# Minibinder mutations against MraZ

The target was the bacterial transcriptional regulator MraZ.

Target sequence: MLFVGTHEHSLDEKGRVVLPAKFRSRFSAEAFISPAANCIAIYTPEAFAEMVSRLQVQVQDGSVEPKVLRRLAASSDEQRIDSQGRLSIPQRLRDFASLENEALLCGAITHIEIWNPDDWEGMAEDLDRSLADTFWQGGGI

Starting minibinder: MKSFEEEYEEVLEEAAEVLAELMSKPGIDASILDEYSLYFIYFQYKLERGYPGEEILEDFKSVLRQMEEVLEENQ

Predicted structure:
Amino acid sequence: MLFVGTHEHSLDEKGRVVLPAKFRSRFSAEAFISPAANCIAIYTPEAFAEMVSRLQVQVQDGSVEPKVLRRLAASSDEQRIDSQGRLSIPQRLRDFASLENEALLCGAITHIEIWNPDDWEGMAEDLDRSLADTFWQGGGI
Amino acid sequence: MKSFEEEYEEVLEEAAEVLAELMSKPGIDASILDEYSLYFIYFQYKLERGYPGEEILEDFKSVLRQMEEVLEENQ
Repeated sequence: MLFVGTHEHSLDEKGRVVLPAKFRSRFSAEAFISPAANCIAIYTPEAFAEMVSRLQVQVQDGSVEPKVLRRLAASSDEQRIDSQGRLSIPQRLRDFASLENEALLCGAITHIEIWNPDDWEGMAEDLDRSLADTFWQGGGI
Repeated sequence: MKSFEEEYEEVLEEAAEVLAELMSKPGIDASILDEYSLYFIYFQYKLERGYPGEEILEDFKSVLRQMEEVLEENQ
């Protein structure tokens, strides 16, 4: 199950985003919305459950602090996708990701990410630099 | 005979499998895993903007090799 592609979208006045048809088809009725490092992540219930299960194992074996799981649970939100394919993004998450009107919806393989377009451009520049450094170190002459 | 699209999809699927395996391992820094995920988005973003596909594919293969090295180091 792969989410692939980028889509320029906007949030409406109530903070709702229409999921592109290709992304929407992977969902049934509900989605989980979580903060990520610099964006909002949208998961199917199955993908969210898998992530939670992985974290629970890591907490149990001591490789991850229990507070990480508690933060995920407290900061995540479950929303229904309406009949028009719209997903409501809570105000606190829109504020976290600096989302106002314009948004970039990105397929991130296992989930969807919603980015402020300016933040994404900054991240894309950082990725170019990291990639060039790797290439230069491996390329030689 | 593989088209560019077929070869790109094969690399993408292989990288996604390696990333899933890395995510299952304890002790791997989450920030590194996040960076790998961002490359998947970025390569697709570049394709959609008309960047040269051969360069993108080479870069993606390089990222895949790095991910495989990290996986081997954490076996």

All structures and rankings here came from computation, and none reflects a measured affinity.

## Trial 1: E48A/D59N

E48A/D59N ranked far lower than the starting design, and no reliable complex was predicted. Binder Glu48, in helix 2, had lain against target Gly5 and hydrogen-bonded to Thr6, including its backbone. Binder Asp59, in helix 3, had touched target Leu131. Alanine cannot form side-chain hydrogen bonds and asparagine lacks aspartate's charge, so either mutation could have been costly.

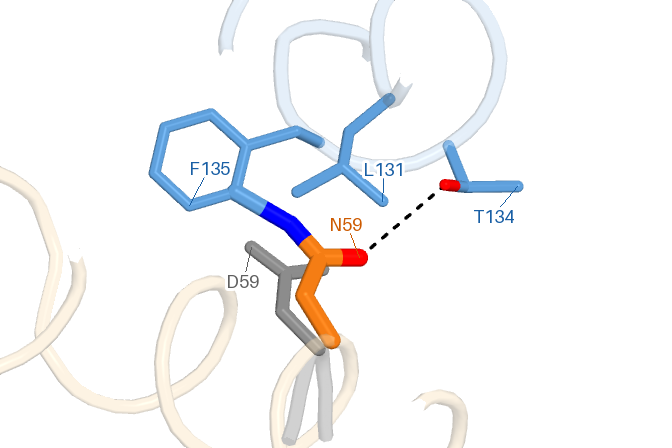
D59N beside target Leu131, Thr134 and Phe135, with the old side chain gray, the new one orange and target residues blue. Throughout, dashed lines are the polar contacts of just the one model drawn; the discussion ignores those that don't recur across predictions.

## Trial 2: K25R/F40H/E58D

K25R/F40H/E58D also ranked far lower, leaving the binder's placement uncertain. Binder loop residue Lys25 had only grazed target Gln58, as binder Glu58 had target Phe135, and both replacements preserved charge. Binder Phe40 had rested against target Ile109, a hydrophobic partner that may suit polar histidine less well.

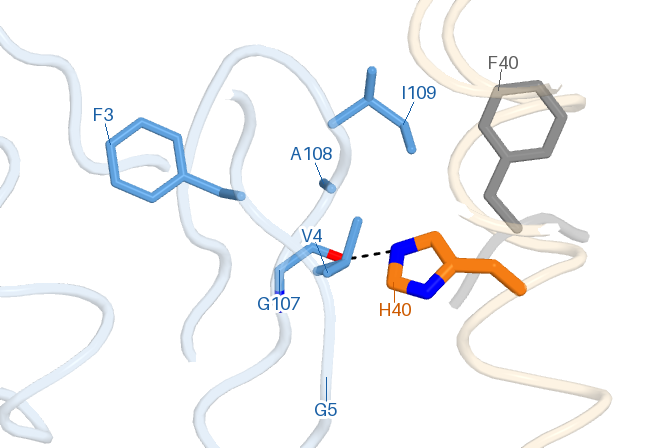
F40H with target Val4, Gly5, Gly107 and Ile109.

## Trial 3: E35D/F43I

E35D/F43I ranked lower. In binder helix 2, Glu35 had brushed target Leu127 and Ser130, and Phe43 had leaned on target Leu131. Neither shorter replacement kept a steady contact, perhaps for lack of reach. The binder shifted: its Pro26 met target Val57, while its Tyr39 left target Leu127. The starting design remained the parent sequence.

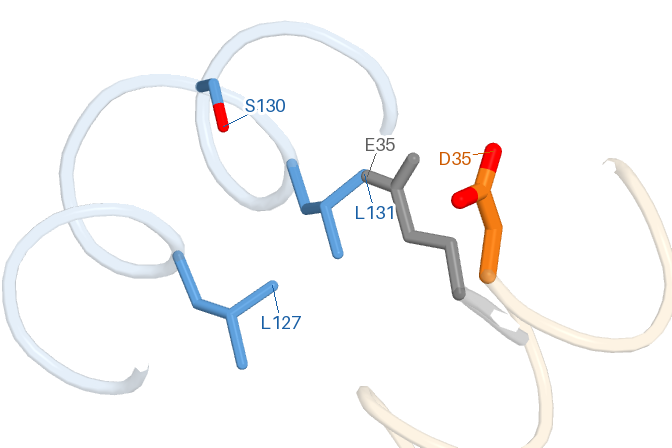
E35D near target Leu127, Ser130 and Leu131.

## Trial 4: Q44E/E55K

Q44E/E55K ranked higher and became the parent sequence. Binder Glu44 sat against target Val4 and Gly5, just as the similarly shaped glutamine had. In helix 3, binder Lys55 lightly touched target Trp136, where glutamate had made no lasting contact.

Elsewhere, binder Ala16 reached target Leu2, binder Tyr42 reached target Leu131, and the backbone of binder Ile28 hydrogen-bonded to target Arg54, although binder Leu38 lost target Leu127. These broader contacts may explain the gain, which could not be assigned to either mutation alone.

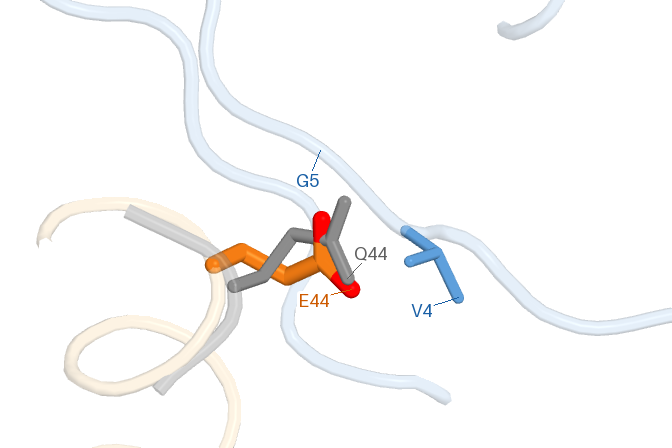
Q44E beside target Val4 and Gly5.

## Trial 5: L19W/I41H/Y42R

L19W/I41H/Y42R ranked far lower than the new parent sequence and yielded no dependable binding mode. Binder Leu19 had touched target Ile109, and binder Ile41 had nestled among target Cys106, Ala108, Glu113 and Trp120. Binder Tyr42 had spanned target Trp120, Ala124, Leu127, Asp128 and Leu131, hydrogen-bonding to Asp128. Added bulk at 19, polarity at 41 and charge at 42 could each have disrupted these largely hydrophobic contacts.

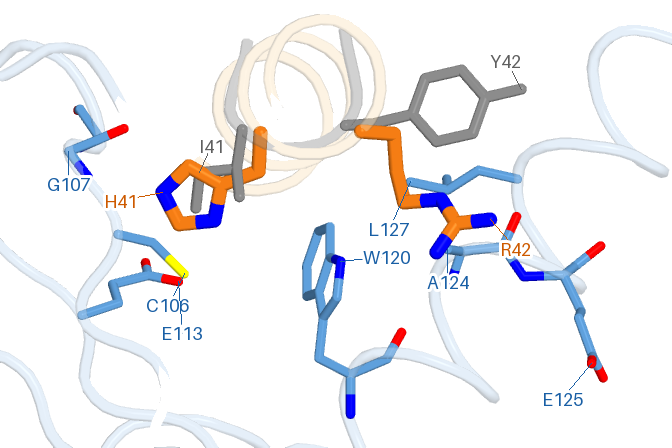
Y42R and I41H laid onto the earlier design's pose, near target Cys106, Ala108, Trp120 and Ala124.

## Trial 6: L12E/K25H/A30F

With L12E/K25H/A30F, the design ranked far lower and could not be docked with confidence. Binder Leu12, in helix 1, had contacted target Val4, an unlikely partner for charged glutamate. Binder Lys25 had made a backbone hydrogen bond with target Arg54. Binder Ala30 had no regular partner, though a phenyl ring there might have crowded its surroundings.

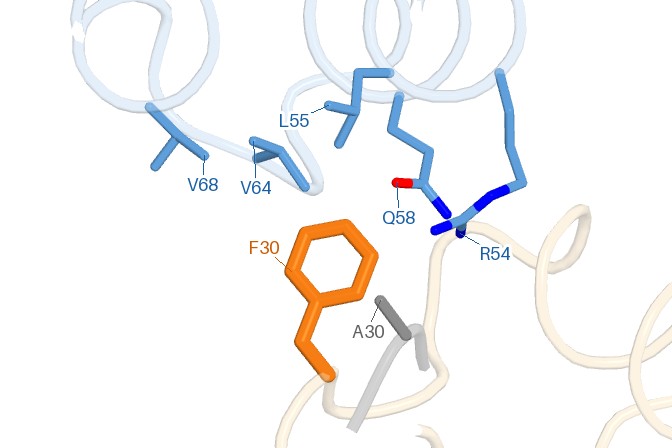
A30F near target Arg54, Leu55, Gln58 and Val64.

## Trial 7: L19I/G27K/Y42F

L19I/G27K/Y42F ranked higher, and all three mutations were carried forward. Binder Phe42 kept tyrosine's contacts with target Trp120, Ala124, Leu127, Asp128 and Leu131 but gave up the hydrogen bond to Asp128, suggesting that the ring mattered more than the hydroxyl. Binder Ile19 merely skimmed target Ile109 and Thr110, while loop position 27 still had no steady partner.

Binder Leu12 and Ala16 now met target Ile109, and binder Leu38 regained target Leu127, though binder Tyr45 lost target Ala124. The gain belonged to the combination, possibly through better hydrophobic packing.

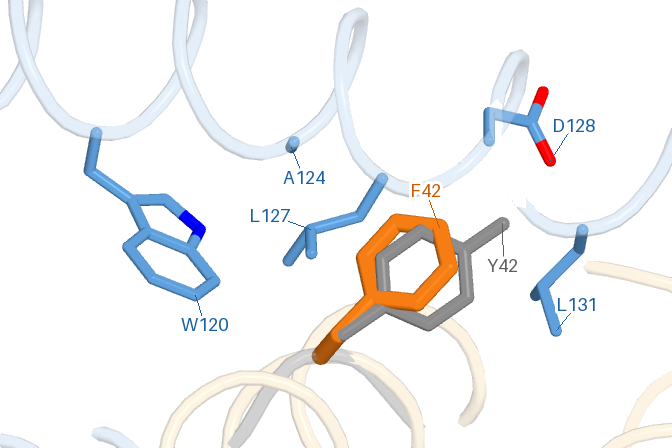
Y42F with target Trp120, Ala124, Leu127, Asp128 and Leu131.

## Trial 8: F40H/Y45Q/V63A

F40H/Y45Q/V63A ranked far lower than the updated parent sequence. Binder His40 kept target Ile109, added Val4 and hydrogen-bonded to the backbone of Gly5 and Gly107. However, binder Gln45 only brushed target Trp120 and Ala124, whereas tyrosine had lain against Leu104 and Trp120. Binder Ala63 lost valine's contact with target Phe135, and binder Leu38 traded target Trp115 for Trp120. The new hydrogen bonds apparently did not offset the lost packing.

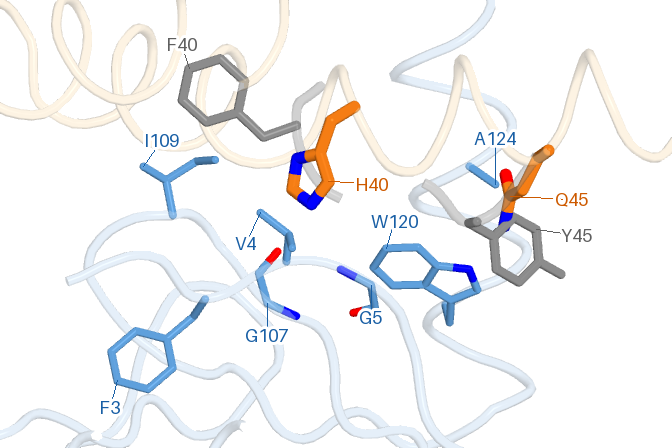
F40H and Y45Q with target Gly5, Gly107, Ile109 and Trp120.

## Trial 9: P26I/Y45S

P26I/Y45S ranked far lower, with no trustworthy model of the complex. Binder Pro26 had touched target Val57 and made a backbone hydrogen bond with Gln58, and replacing it may have loosened the loop. Serine at binder position 45 was probably too small to cover target Leu104 and Trp120 as tyrosine had.

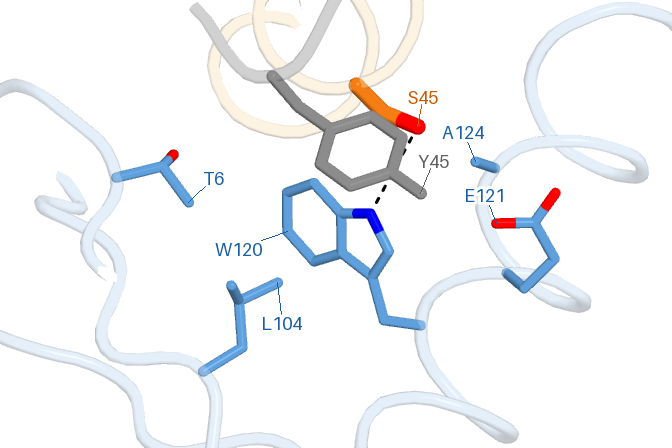
Y45S near target Thr6, Leu104 and Trp120.

## Trial 10: Y39I/E44L/E58M

The Y39I/E44L/E58M variant ranked far lower and lacked a convincing pose. Binder Tyr39 had bridged target Leu127, Leu131 and Phe135, a span that isoleucine might not cover. Leucine removed the binder's polar group beside target Val4 and Gly5, while binder Glu58 had been without a consistent partner.

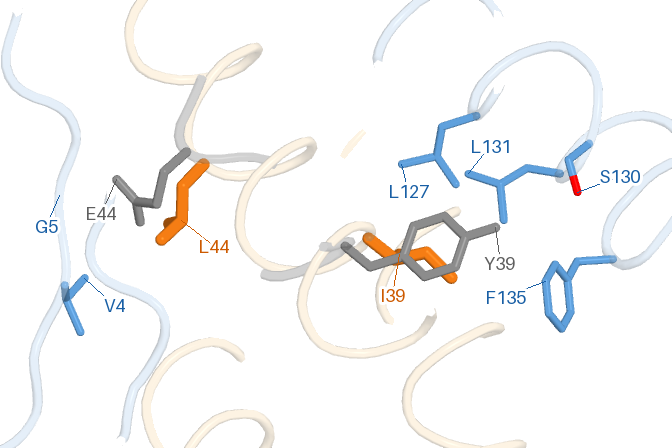
Y39I and E44L with target Val4, Gly5, Leu127, Leu131 and Phe135.

## Trial 11: S37G/I41E/F43L

S37G/I41E/F43L ranked far lower, and its interface was unresolved. Binder Ser37 had grazed target Ala108, His111 and Glu113, and glycine could have weakened helix 2. I41E would put an acid in a mostly nonpolar site beside target Glu113, inviting repulsion. F43L removed the ring facing target Leu131.

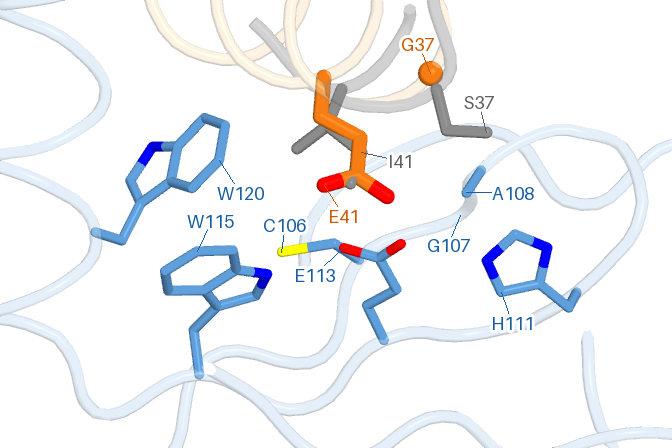
I41E and S37G laid onto the earlier design's pose, near target Cys106, His111, Glu113 and Trp120.

## Trial 12: A16R/R49E

A16R/R49E ranked far lower. Binder Arg16 retained alanine's contacts with target Leu2 and Ile109, but binder Glu49 lost arginine's salt bridge to target Glu8, and binder Tyr45 slipped off target Leu104. Reversing the charge opposite Glu8 was a plausible cause, though it was not tested alone.

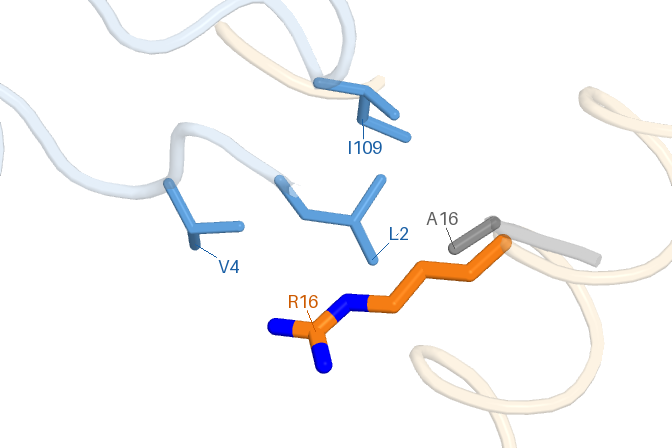
A16R beside target Leu2, Val4 and Ile109.

## Trial 13: I28V/E58Q

I28V/E58Q ranked about level with the parent sequence and was not kept. Binder Val28 preserved the backbone hydrogen bond to target Arg54 but lost the one to target Gln58. Binder position 58 made no steady contact before or after, which may explain the tolerance.

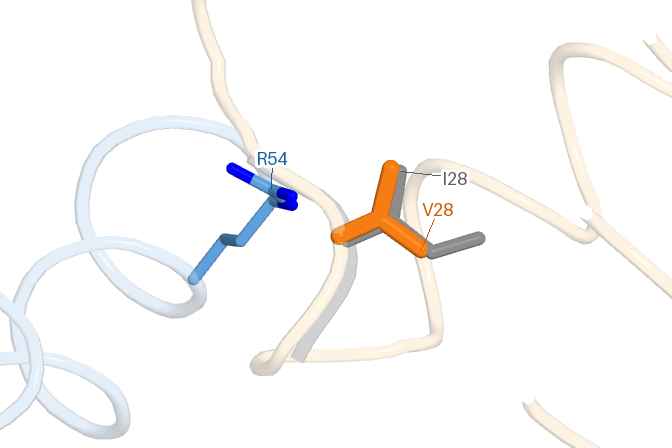
I28V beside target Arg54.

## Trial 14: K25H/I41V/D59N

K25H/I41V/D59N ranked far lower, and the prediction settled on no clear arrangement. Valine at binder position 41 might have underfilled the site around target Cys106, Ala108 and Trp120. However, K25H, by target Arg54, and D59N, by target Leu131, had both appeared in earlier low-ranking variants, so the cause stayed open.

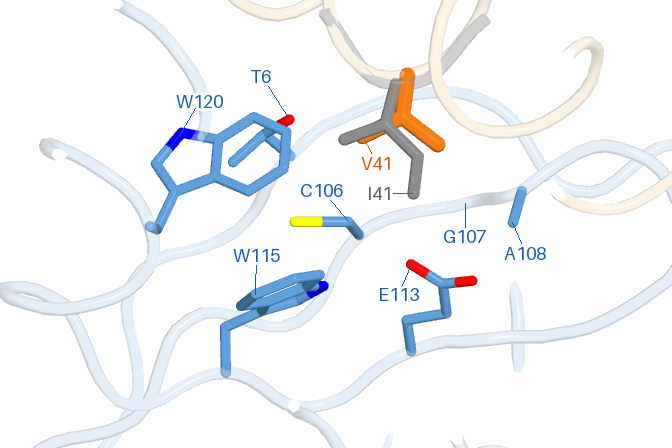
I41V among target Cys106, Ala108, Glu113 and Trp120.

## Trial 15: L12Y/E58H/D59T

L12Y/E58H/D59T ranked far lower. Binder Tyr12 kept leucine's partners, target Val4 and Ile109. Binder His58 gained target Trp136, and binder Thr59 added target Trp136 and Ile141 to Leu131. Binder Leu38 exchanged target Leu127 for Trp120. Contacts mostly expanded, so they did not account for the drop.

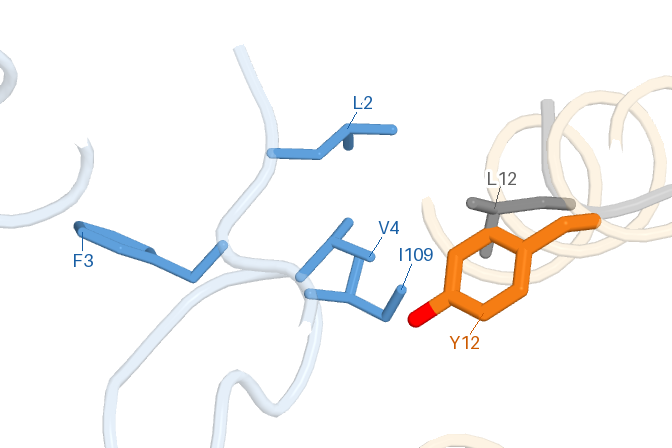
L12Y with target Leu2, Val4 and Ile109.

## Trial 16: I41L/E44Q/N74Y

For I41L/E44Q/N74Y, the ranking was far lower and the pose unreliable. Leucine branches differently from isoleucine and may have fitted poorly between target Cys106, Ala108 and Trp120. E44Q restored the binder's original residue beside target Val4 and Gly5, and binder Asn74 had made no persistent contact.

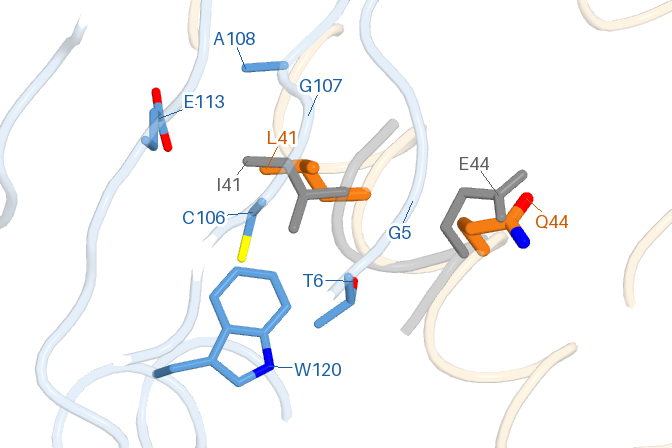
I41L and E44Q near target Gly5, Cys106, Ala108 and Trp120.

## Trial 17: F43V/K46R/S62Q

F43V/K46R/S62Q ranked far lower, without a credible predicted complex. Binder Lys46 had formed a salt bridge with target Asp128, which arginine could in principle retain, and binder Ser62 had just reached target Phe135. Valine at binder position 43 may have been too short to meet target Leu131.

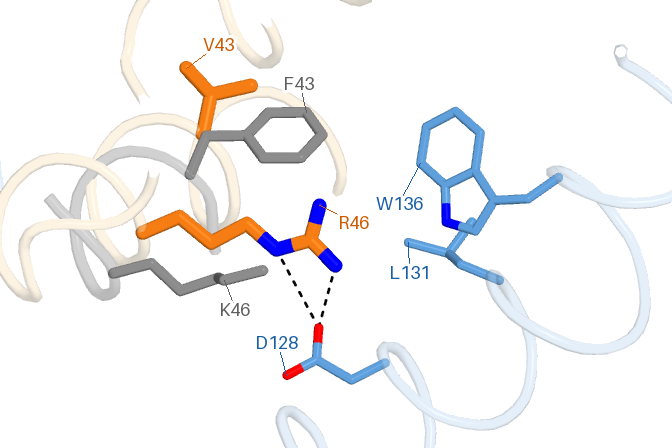
K46R and F43V with target Asp128, Leu131 and Trp136.

## Trial 18: K25A/F43A

K25A/F43A ranked far lower and gave no well-defined placement. Alanine could in principle preserve binder Lys25's backbone hydrogen bond to target Arg54, but could hardly replace binder Phe43's ring against target Leu131. Every variant lacking that ring ranked lower, although each carried other mutations too.

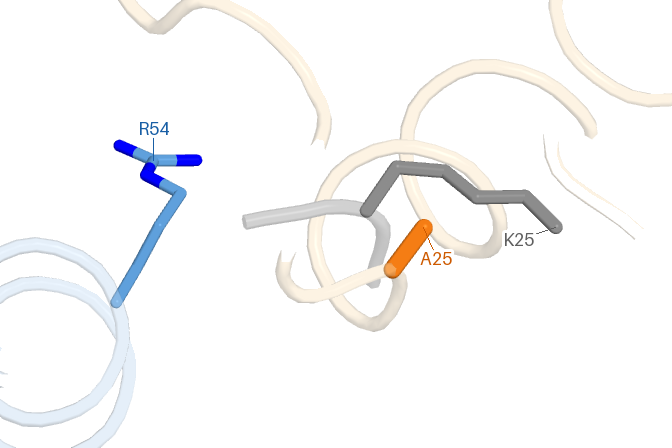
K25A beside target Arg54.

## What the predictions favored for MraZ

The best design came from trial 7 and carried L19I/G27K/Y42F/Q44E/E55K. It ranked far higher than the start, with a confidently predicted interface.

Final sequence: MKSFEEEYEEVLEEAAEVIAELMSKPKIDASILDEYSLYFIFFEYKLERGYPGEKILEDFKSVLRQMEEVLEENQ

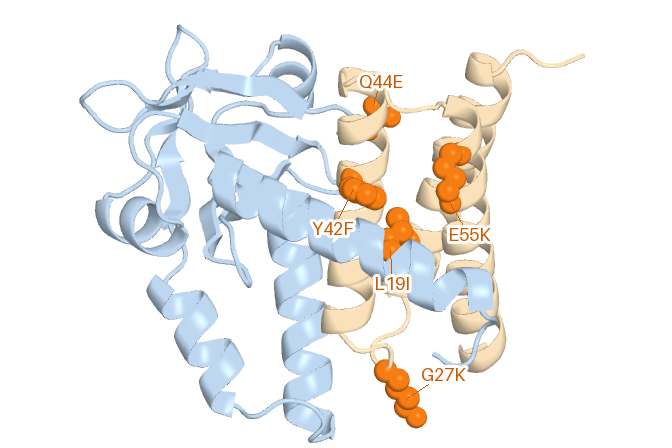
The final complex, with the target pale blue, the binder pale orange and side chains that differ from the start as orange spheres.

The predictions favored a hydrophobic face on binder helix 2. Leu38 met target Trp115, Met123 and Leu127, while Ile41 fitted among target Cys106, Ala108 and Trp120. Aromatic rings at binder positions 39, 42, 43 and 45 covered the target surface formed by Leu104, Trp120, Leu127, Leu131 and Phe135. On the flanks, nonpolar binder Leu12, Ala16 and Phe40 gathered around target Ile109, and binder Val63 touched target Phe135.

Polar contacts bordered this core. Binder Glu48 hydrogen-bonded to target Thr6, and binder Arg49 and Lys46 paired with target Glu8 and Asp128, respectively. The backbone of the binder's loop engaged target Arg54 and Gln58.

Because mutations always came in groups, individual preferences remained inferences. The predictions disfavored variants that replaced Ile41, even conservatively, removed helix 2's aromatic rings, put charge into the hydrophobic core or placed an acid opposite target Glu8.